Variants of a minibinder against a DUF4157 domain-containing protein

The starting design was a 67-residue minibinder that laid its third helix across a DUF4157 domain-containing protein from unclassified Chloroflexota, with its other helices and nearby loops adding contacts at the edges. All structures and effects on binding here were computed rather than measured, and may be mistaken.

Target sequence: MRVIRYCGRERLPGGERIWRRLALRAGFAGTLCVFGYGVGGRPGGEQRKAERTGELGGIGLADYEPGLIRVWLPCACQAADLDPDQLAAEGSDPLSSFAHELGHHVQHRRRGAYWNEAVAERYGRLLLRELS

Starting design: RAGDVTVTFKEMVRRFRRVFPDATADEVREVLKKHKIADGPAEGDEISYYDMIVALVFLRLFLAKQQ

Co-folded model of the target and the binder:
Amino acid sequence: MRVIRYCGRERLPGGERIWRRLALRAGFAGTLCVFGYGVGGRPGGEQRKAERTGELGGIGLADYEPGLIRVWLPCACQAADLDPDQLAAEGSDPLSSFAHELGHHVQHRRRGAYWNEAVAERYGRLLLRELS
Amino acid sequence: RAGDVTVTFKEMVRRFRRVFPDATADEVREVLKKHKIADGPAEGDEISYYDMIVALVFLRLFLAKQQ
């Protein structure tokens, strides 16, 4: 997996090694692009905000195309405003979001289509369990 | 501003126990060490809010394996 950082300072939560292990488990050899909120990327990271800007067609902190995953990371100040209990219980954190997009890759590899969100989420959860 | 981006280990465990009431501080330390987030933090040691969110995901998975 190739990792491209938009400004070069973006830090992957839990360390890049964990993200690379997750990608290896999913068989994803493409590109991961990493953005910060509010700098060269979409503001906020909320789904409705992303939809309003038109940069992504929908969901939260990440998106998927064949061969490409993009992730938006909250800045340090926005991270302090998050409710960690809510995000982790719902699986809305950056690592879970990346696993979900890898779930689209697994779906694509197995079925040729990749658009089913429930299937992507299930594969993403399985990938995360394999790391524990 | 930068000081607002961390949480003490003690507070992190308190927050984690709101989701997993039976989680122990030692289980949290094990998760942090296994995933290379921190190695045996004392109660006052600081961890980023960002790493806390990821650690909670791994704590959920760790506790599921104990059953």

The third helix met the target mostly through nonpolar side chains, resting on the loop around Pro13 and on helical stretches around Ala79, Ala88, Leu95 and Leu131. Every swap below was made in the binder. Each mutant was built on the running best, initially the starting design, and compared with it.

K36L replaced a loop lysine that sat near the like charge of target Arg17. The mutant was probably a poorer predicted binder and was set aside. It could not be placed reliably on the target, so the contacts did not explain why removing an apparent repulsion failed to help.

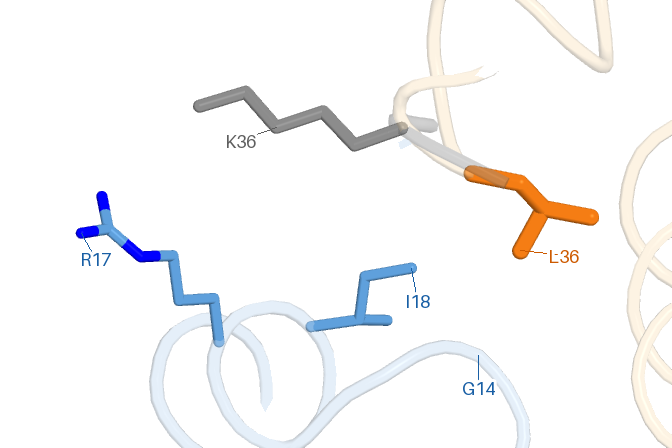
K36L near target Gly14, Arg17 and Ile18, with the old side chain gray, the new one orange and target residues blue. Dashes in these pictures mark polar contacts in a single prediction; the description keeps to bonds found in a majority of the models.

Y49I+D51S changed two residues of the third helix: Tyr49, which lay against target Ala79 and Ala80, and Asp51, which formed a salt bridge with target Arg11. Predicted affinity was lower, and the pair was dropped. No dependable binding geometry emerged. Serine cannot make the salt bridge, a plausible cost, although the two swaps were not separated.

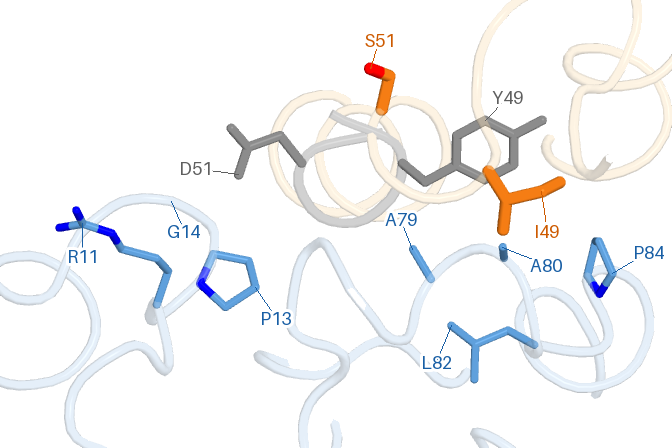
Y49I+D51S with target Arg11, Ala79, Ala80 and their neighbors.

Y50L exchanged a third-helix tyrosine that touched target Pro13, Pro74 and Ala79. The swap was predicted to be advantageous, and this mutant became the running best. Leucine kept the contacts with target Pro13 and Ala79, while binder Leu56 reached target Pro84 and binder Arg60 lost a hydrogen bond to the backbone of target Ala88. A smaller nonpolar side chain may have let the helix settle more comfortably.

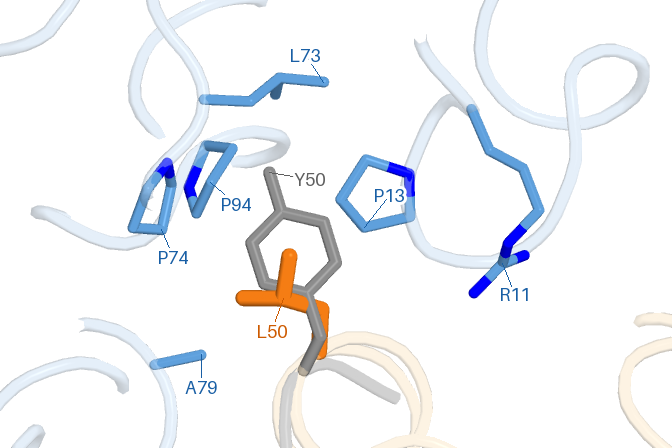
Y50L among target Pro13, Pro74 and Ala79.

L56I+R60N acted farther along the helix, where binder Leu56 rested on target Pro84 and Ala88 and binder Arg60 only grazed that alanine. Predicted affinity was much lower, and neither swap was kept. The mutant's placement was uncertain. Isoleucine branches close to the backbone and asparagine favors helices less than arginine does, so either might have disturbed this segment.

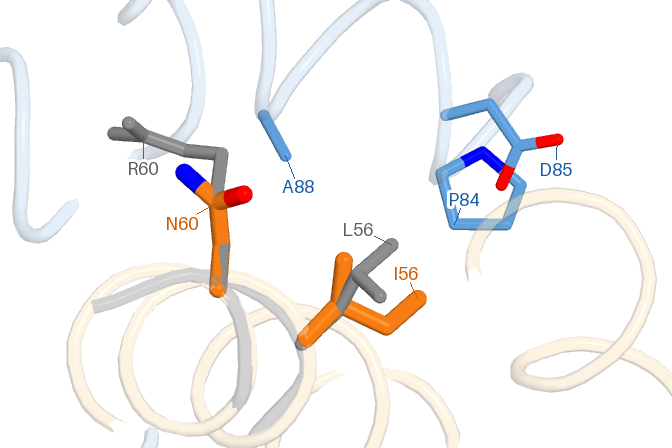
L56I+R60N laid onto the earlier design's pose, beside target Pro84, Asp85 and Ala88.

F58D put aspartate in place of a third-helix phenylalanine that contacted target Ile18, Leu95, Leu131 and Ser132. It was predicted to be severely damaging and was rejected. There was no reliable model of the complex, but burying a charge against this largely hydrophobic patch would likely be costly.

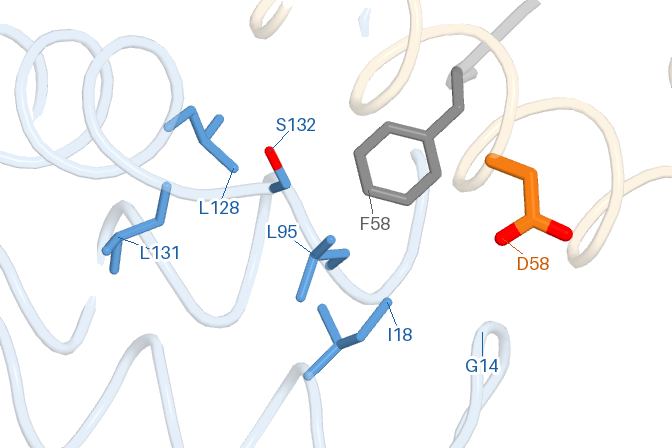
F58D facing target Ile18, Leu95, Leu131 and Ser132.

D4Y+D51S altered a loop aspartate that brushed target Ala76, along with binder Asp51, which now both paired with target Arg11 and hydrogen-bonded to the backbone of target Gly14. This was a far poorer predicted binder, and the running best stood. Its contacts were unresolved. Two unfavorable mutants now shared D51S, which cast suspicion on that swap without isolating it.

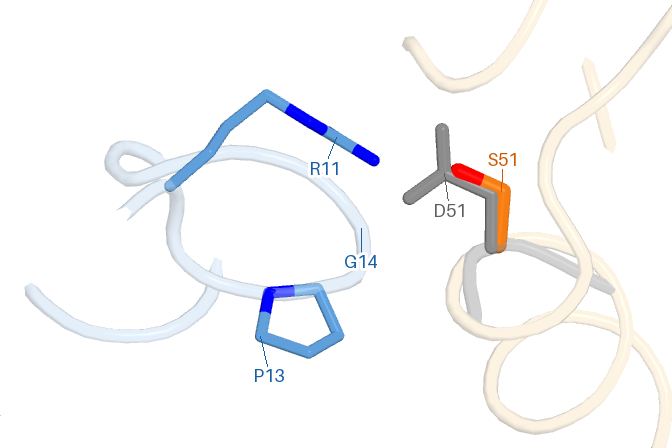
D51S overlaid on the earlier design's pose, near target Arg11, Pro13 and Gly14.

V54Y replaced a valine in the middle of the third helix that sat against target Pro13, Gly14 and Leu95. The swap was expected to hurt greatly and was discarded. No clear binding arrangement was found, perhaps because the helix passed too close to the target loop to admit an aromatic ring.

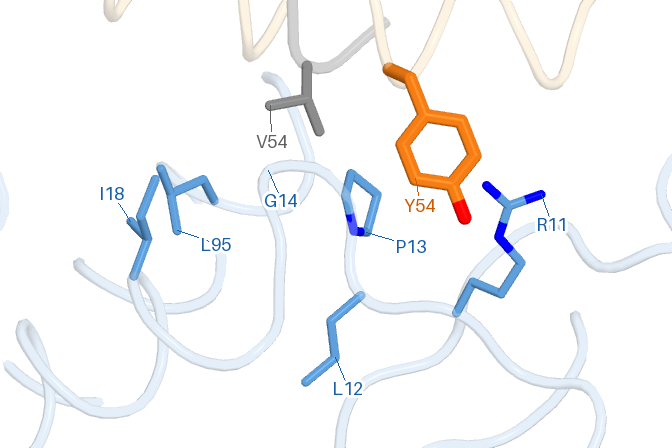
V54Y beside target Pro13, Gly14 and Leu95.

A2D+Y49I changed a loop alanine with no consistent target contact, together with binder Tyr49, which by now touched target Ala79, Ala80 and Pro84 and hydrogen-bonded to the backbone of target Leu82. Predicted affinity was higher, and both swaps entered the running best. The new aspartate just reached target Ala76, and the isoleucine still covered target Ala79 and Ala80. Nearby packing shifted, with binder Ile53 moving from target Pro84 to Leu87. Neither swap could be credited alone, but the tyrosine ring appeared dispensable, adding to the suspicion of D51S in the earlier pairing.

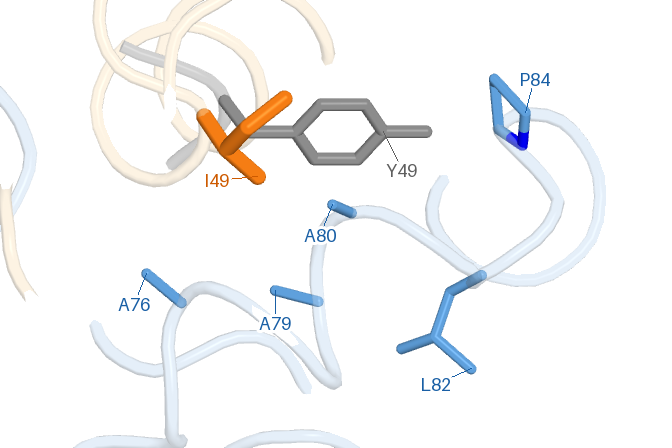
Y49I with target Ala79, Ala80, Leu82 and Pro84.

K36W substituted the loop lysine, which now lay directly against target Arg17. It was predicted to be highly damaging and was not retained. The binding mode was left undefined. As with leucine, a hydrophobic side chain may have been ill suited to this polar edge.

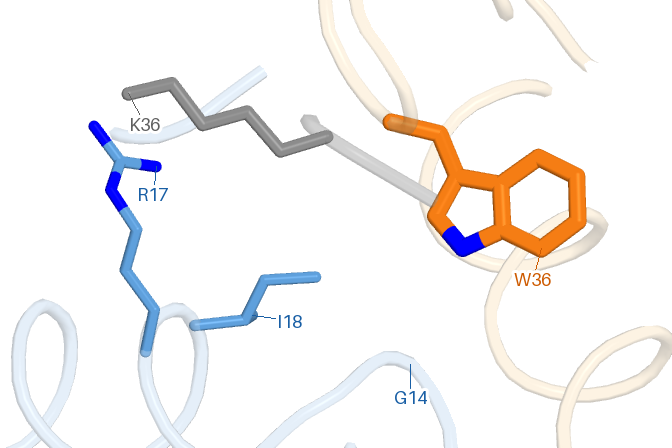
K36W placed on the earlier design's pose, near target Gly14, Arg17 and Ile18.

D51Y changed only the aspartate that engaged target Arg11 and the backbone of target Gly14. Predicted affinity was far lower, so aspartate stayed. The tyrosine's contacts could not be established. Its bulk may have mattered, but loss of the charged anchor offered a common explanation for this mutant and both that carried D51S.

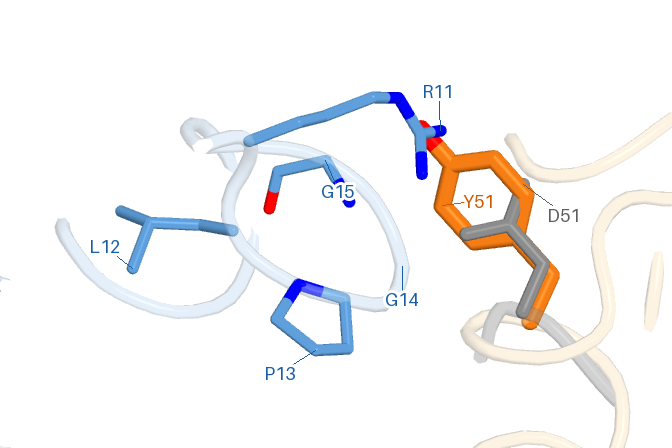
D51Y superimposed on the earlier design's pose, along the target loop from Arg11 to Gly15.

S48R replaced a serine on the binder's second strand that lightly touched target Arg11. The mutant was a better predicted binder and became the running best. The new arginine lay against target Arg11 despite their shared positive charge. Arginines can stack, and the added contact may have outweighed the repulsion, especially with binder Asp51 nearby.

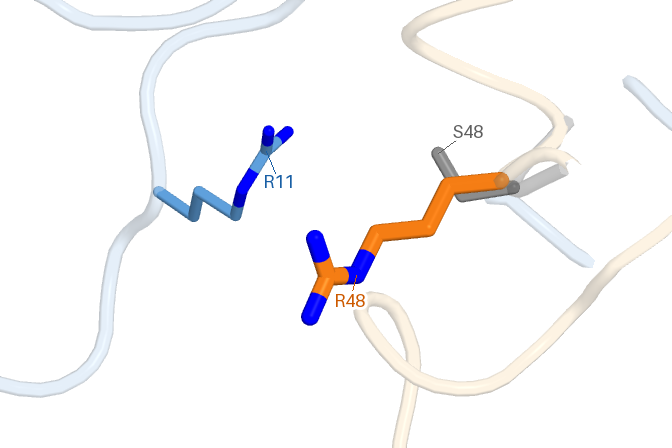
S48R next to target Arg11.

F58V+L61M+K65T altered the far end of the third helix. The phenylalanine had contacted target Ile18, Leu95, Leu131 and Ser132, the leucine had touched target Leu128 and Ser132, and the lysine had hydrogen-bonded to that serine. The combination was expected to hurt badly and was dropped. It gave no trustworthy complex. Valine may have been too short for the hydrophobic patch, though the other swaps could have contributed.

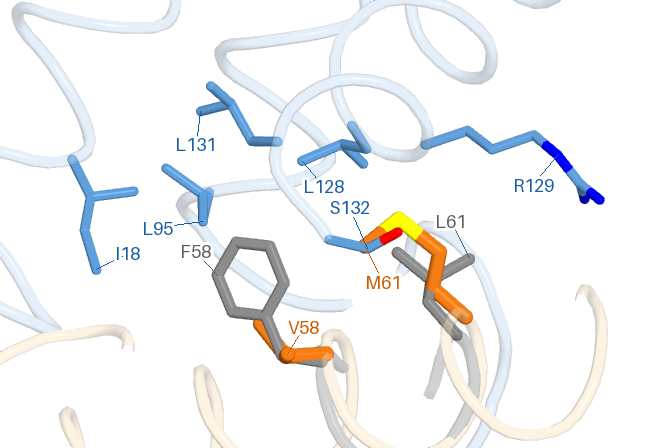
F58V+L61M laid onto the earlier design's pose, with target Ile18, Leu95, Leu128, Leu131 and Ser132.

K36E+L50S changed the lysine beside target Arg17 and the leucine resting on target Pro13. Predicted affinity was lower, and the running best was unchanged. Glutamate formed salt bridges with target Arg17 and Arg21, and serine still touched target Pro13. Losing leucine's nonpolar surface may have cost more than the new charge pairs returned, but their separate effects were unknown.

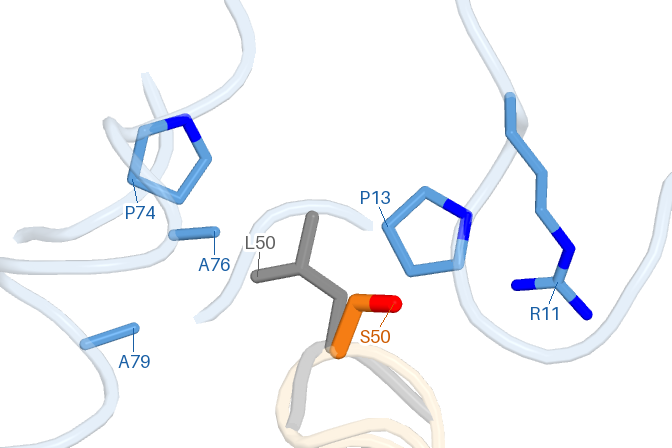
L50S among target Pro13, Pro74, Ala76 and Ala79.

R1S+F58L+K65A replaced a terminal arginine without a steady partner, the phenylalanine on the target patch around Ile18, Leu95 and Leu131, and the lysine bonded to target Ser132. Together they were predicted to be advantageous, and all three were carried forward. The new serine remained free, leucine touched target Leu131, and alanine skimmed target Ser132. Binder His35 moved from that serine onto target Ile18 and Leu131, hydrogen-bonding to the latter's backbone. The smaller leucine may have made room for it, although no swap was tested alone.

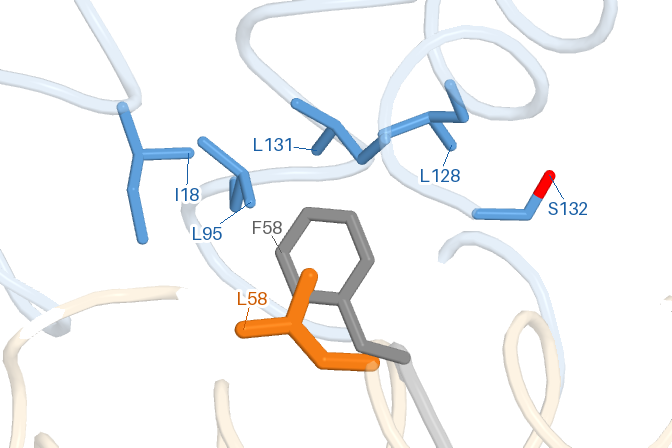
F58L facing target Ile18, Leu95 and Leu131.

D2W+H35V changed the loop aspartate, now lying against target Cys75 and Ala76 and bonded to the alanine's backbone, and the second-helix histidine on target Ile18 and Leu131. The mutant was a much poorer predicted binder and was set aside. Its position on the target was unclear. Either swap could have removed a hydrogen bond to the target backbone or upset the local fit.

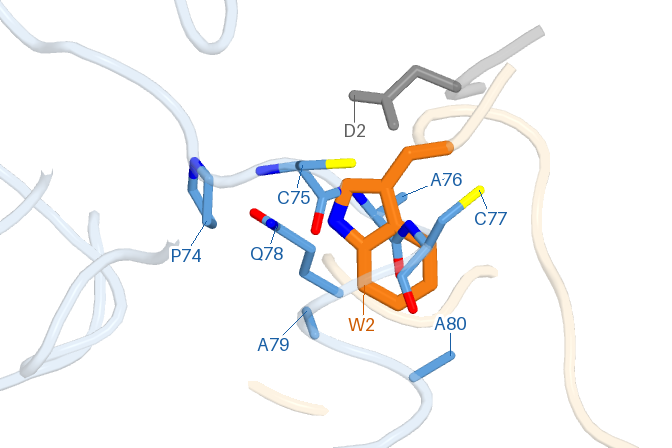
D2W overlaid on the earlier design's pose, beside target residues Pro74 to Ala80.

K34Y+L50I exchanged a second-helix lysine that hydrogen-bonded to the backbone of target Ser132 and the leucine now contacting target Pro13, Pro74 and Ala76. The pair was predicted to be very damaging and was not kept. Without a dependable structure, a lost hydrogen bond and a poor fit of isoleucine's branched shape both remained possible causes.

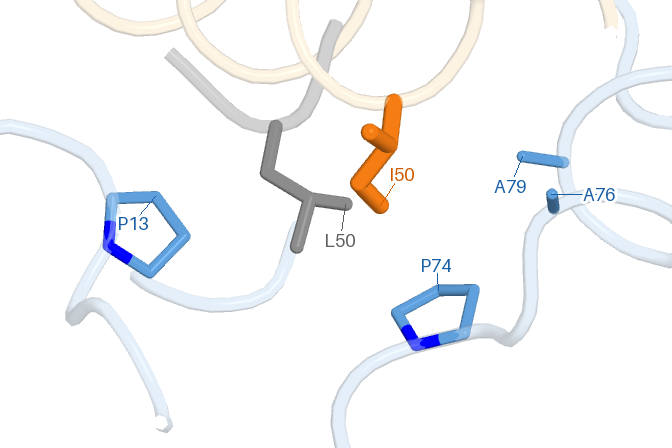
L50I near target Pro13, Pro74, Ala76 and Ala79.

L50W replaced that same leucine, against target Pro13, Pro74 and Ala76, on its own. Predicted affinity was much lower, and leucine was retained. Tryptophan reached the same target residues, but binder Arg15, Arg18 and Ile53 lost contacts with target Ala80, Pro84 and Asp93, respectively. The large ring probably displaced the binder, consistent with the earlier preference for leucine over tyrosine.

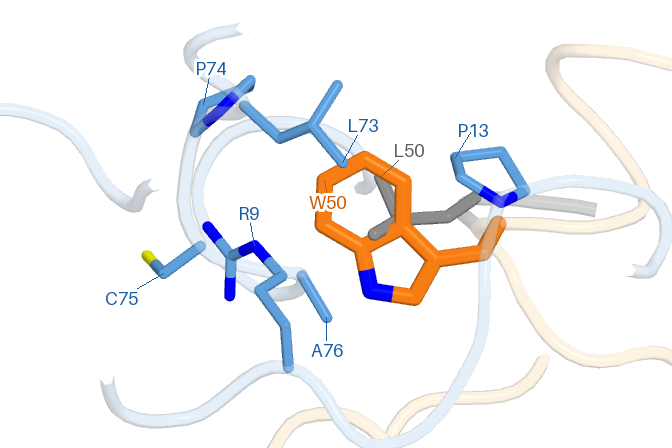
L50W with target Pro13, Pro74, Ala76 and surrounding residues.

The best design overall carried R1S+A2D+S48R+Y49I+Y50L+F58L+K65A. It was a far better predicted binder than the start, with a confidently modelled interface.

Final design: SDGDVTVTFKEMVRRFRRVFPDATADEVREVLKKHKIADGPAEGDEIRILDMIVALVLLRLFLAAQQ

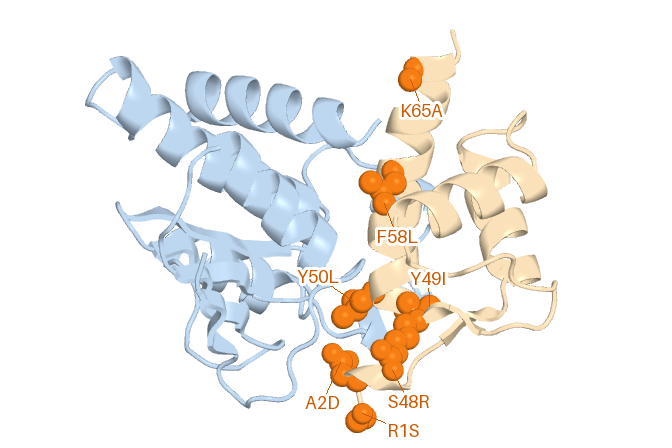
The whole final complex, with the target pale blue, the binder pale orange and side chains that differ from the start as orange spheres.

For this target, the predictions favored a helix bearing modestly sized nonpolar side chains: binder Ile49 on target Ala79 and Ala80, binder Leu50 and Val54 around target Pro13, binder Leu56 on target Leu87 and Ala88, and binder Leu58 on target Leu131. They also favored aspartate at binder position 51 and arginine at 48, both meeting target Arg11. Binder Asp2, Lys34 and His35 added hydrogen bonds to the target backbone, though support for these, as for the residues chosen at 49, 56 and 58, came from combined swaps. The clearest things to avoid in the binder were large rings at 50, 51 and 54, a negative charge at 58, and tryptophan, or probably leucine, in place of Lys36.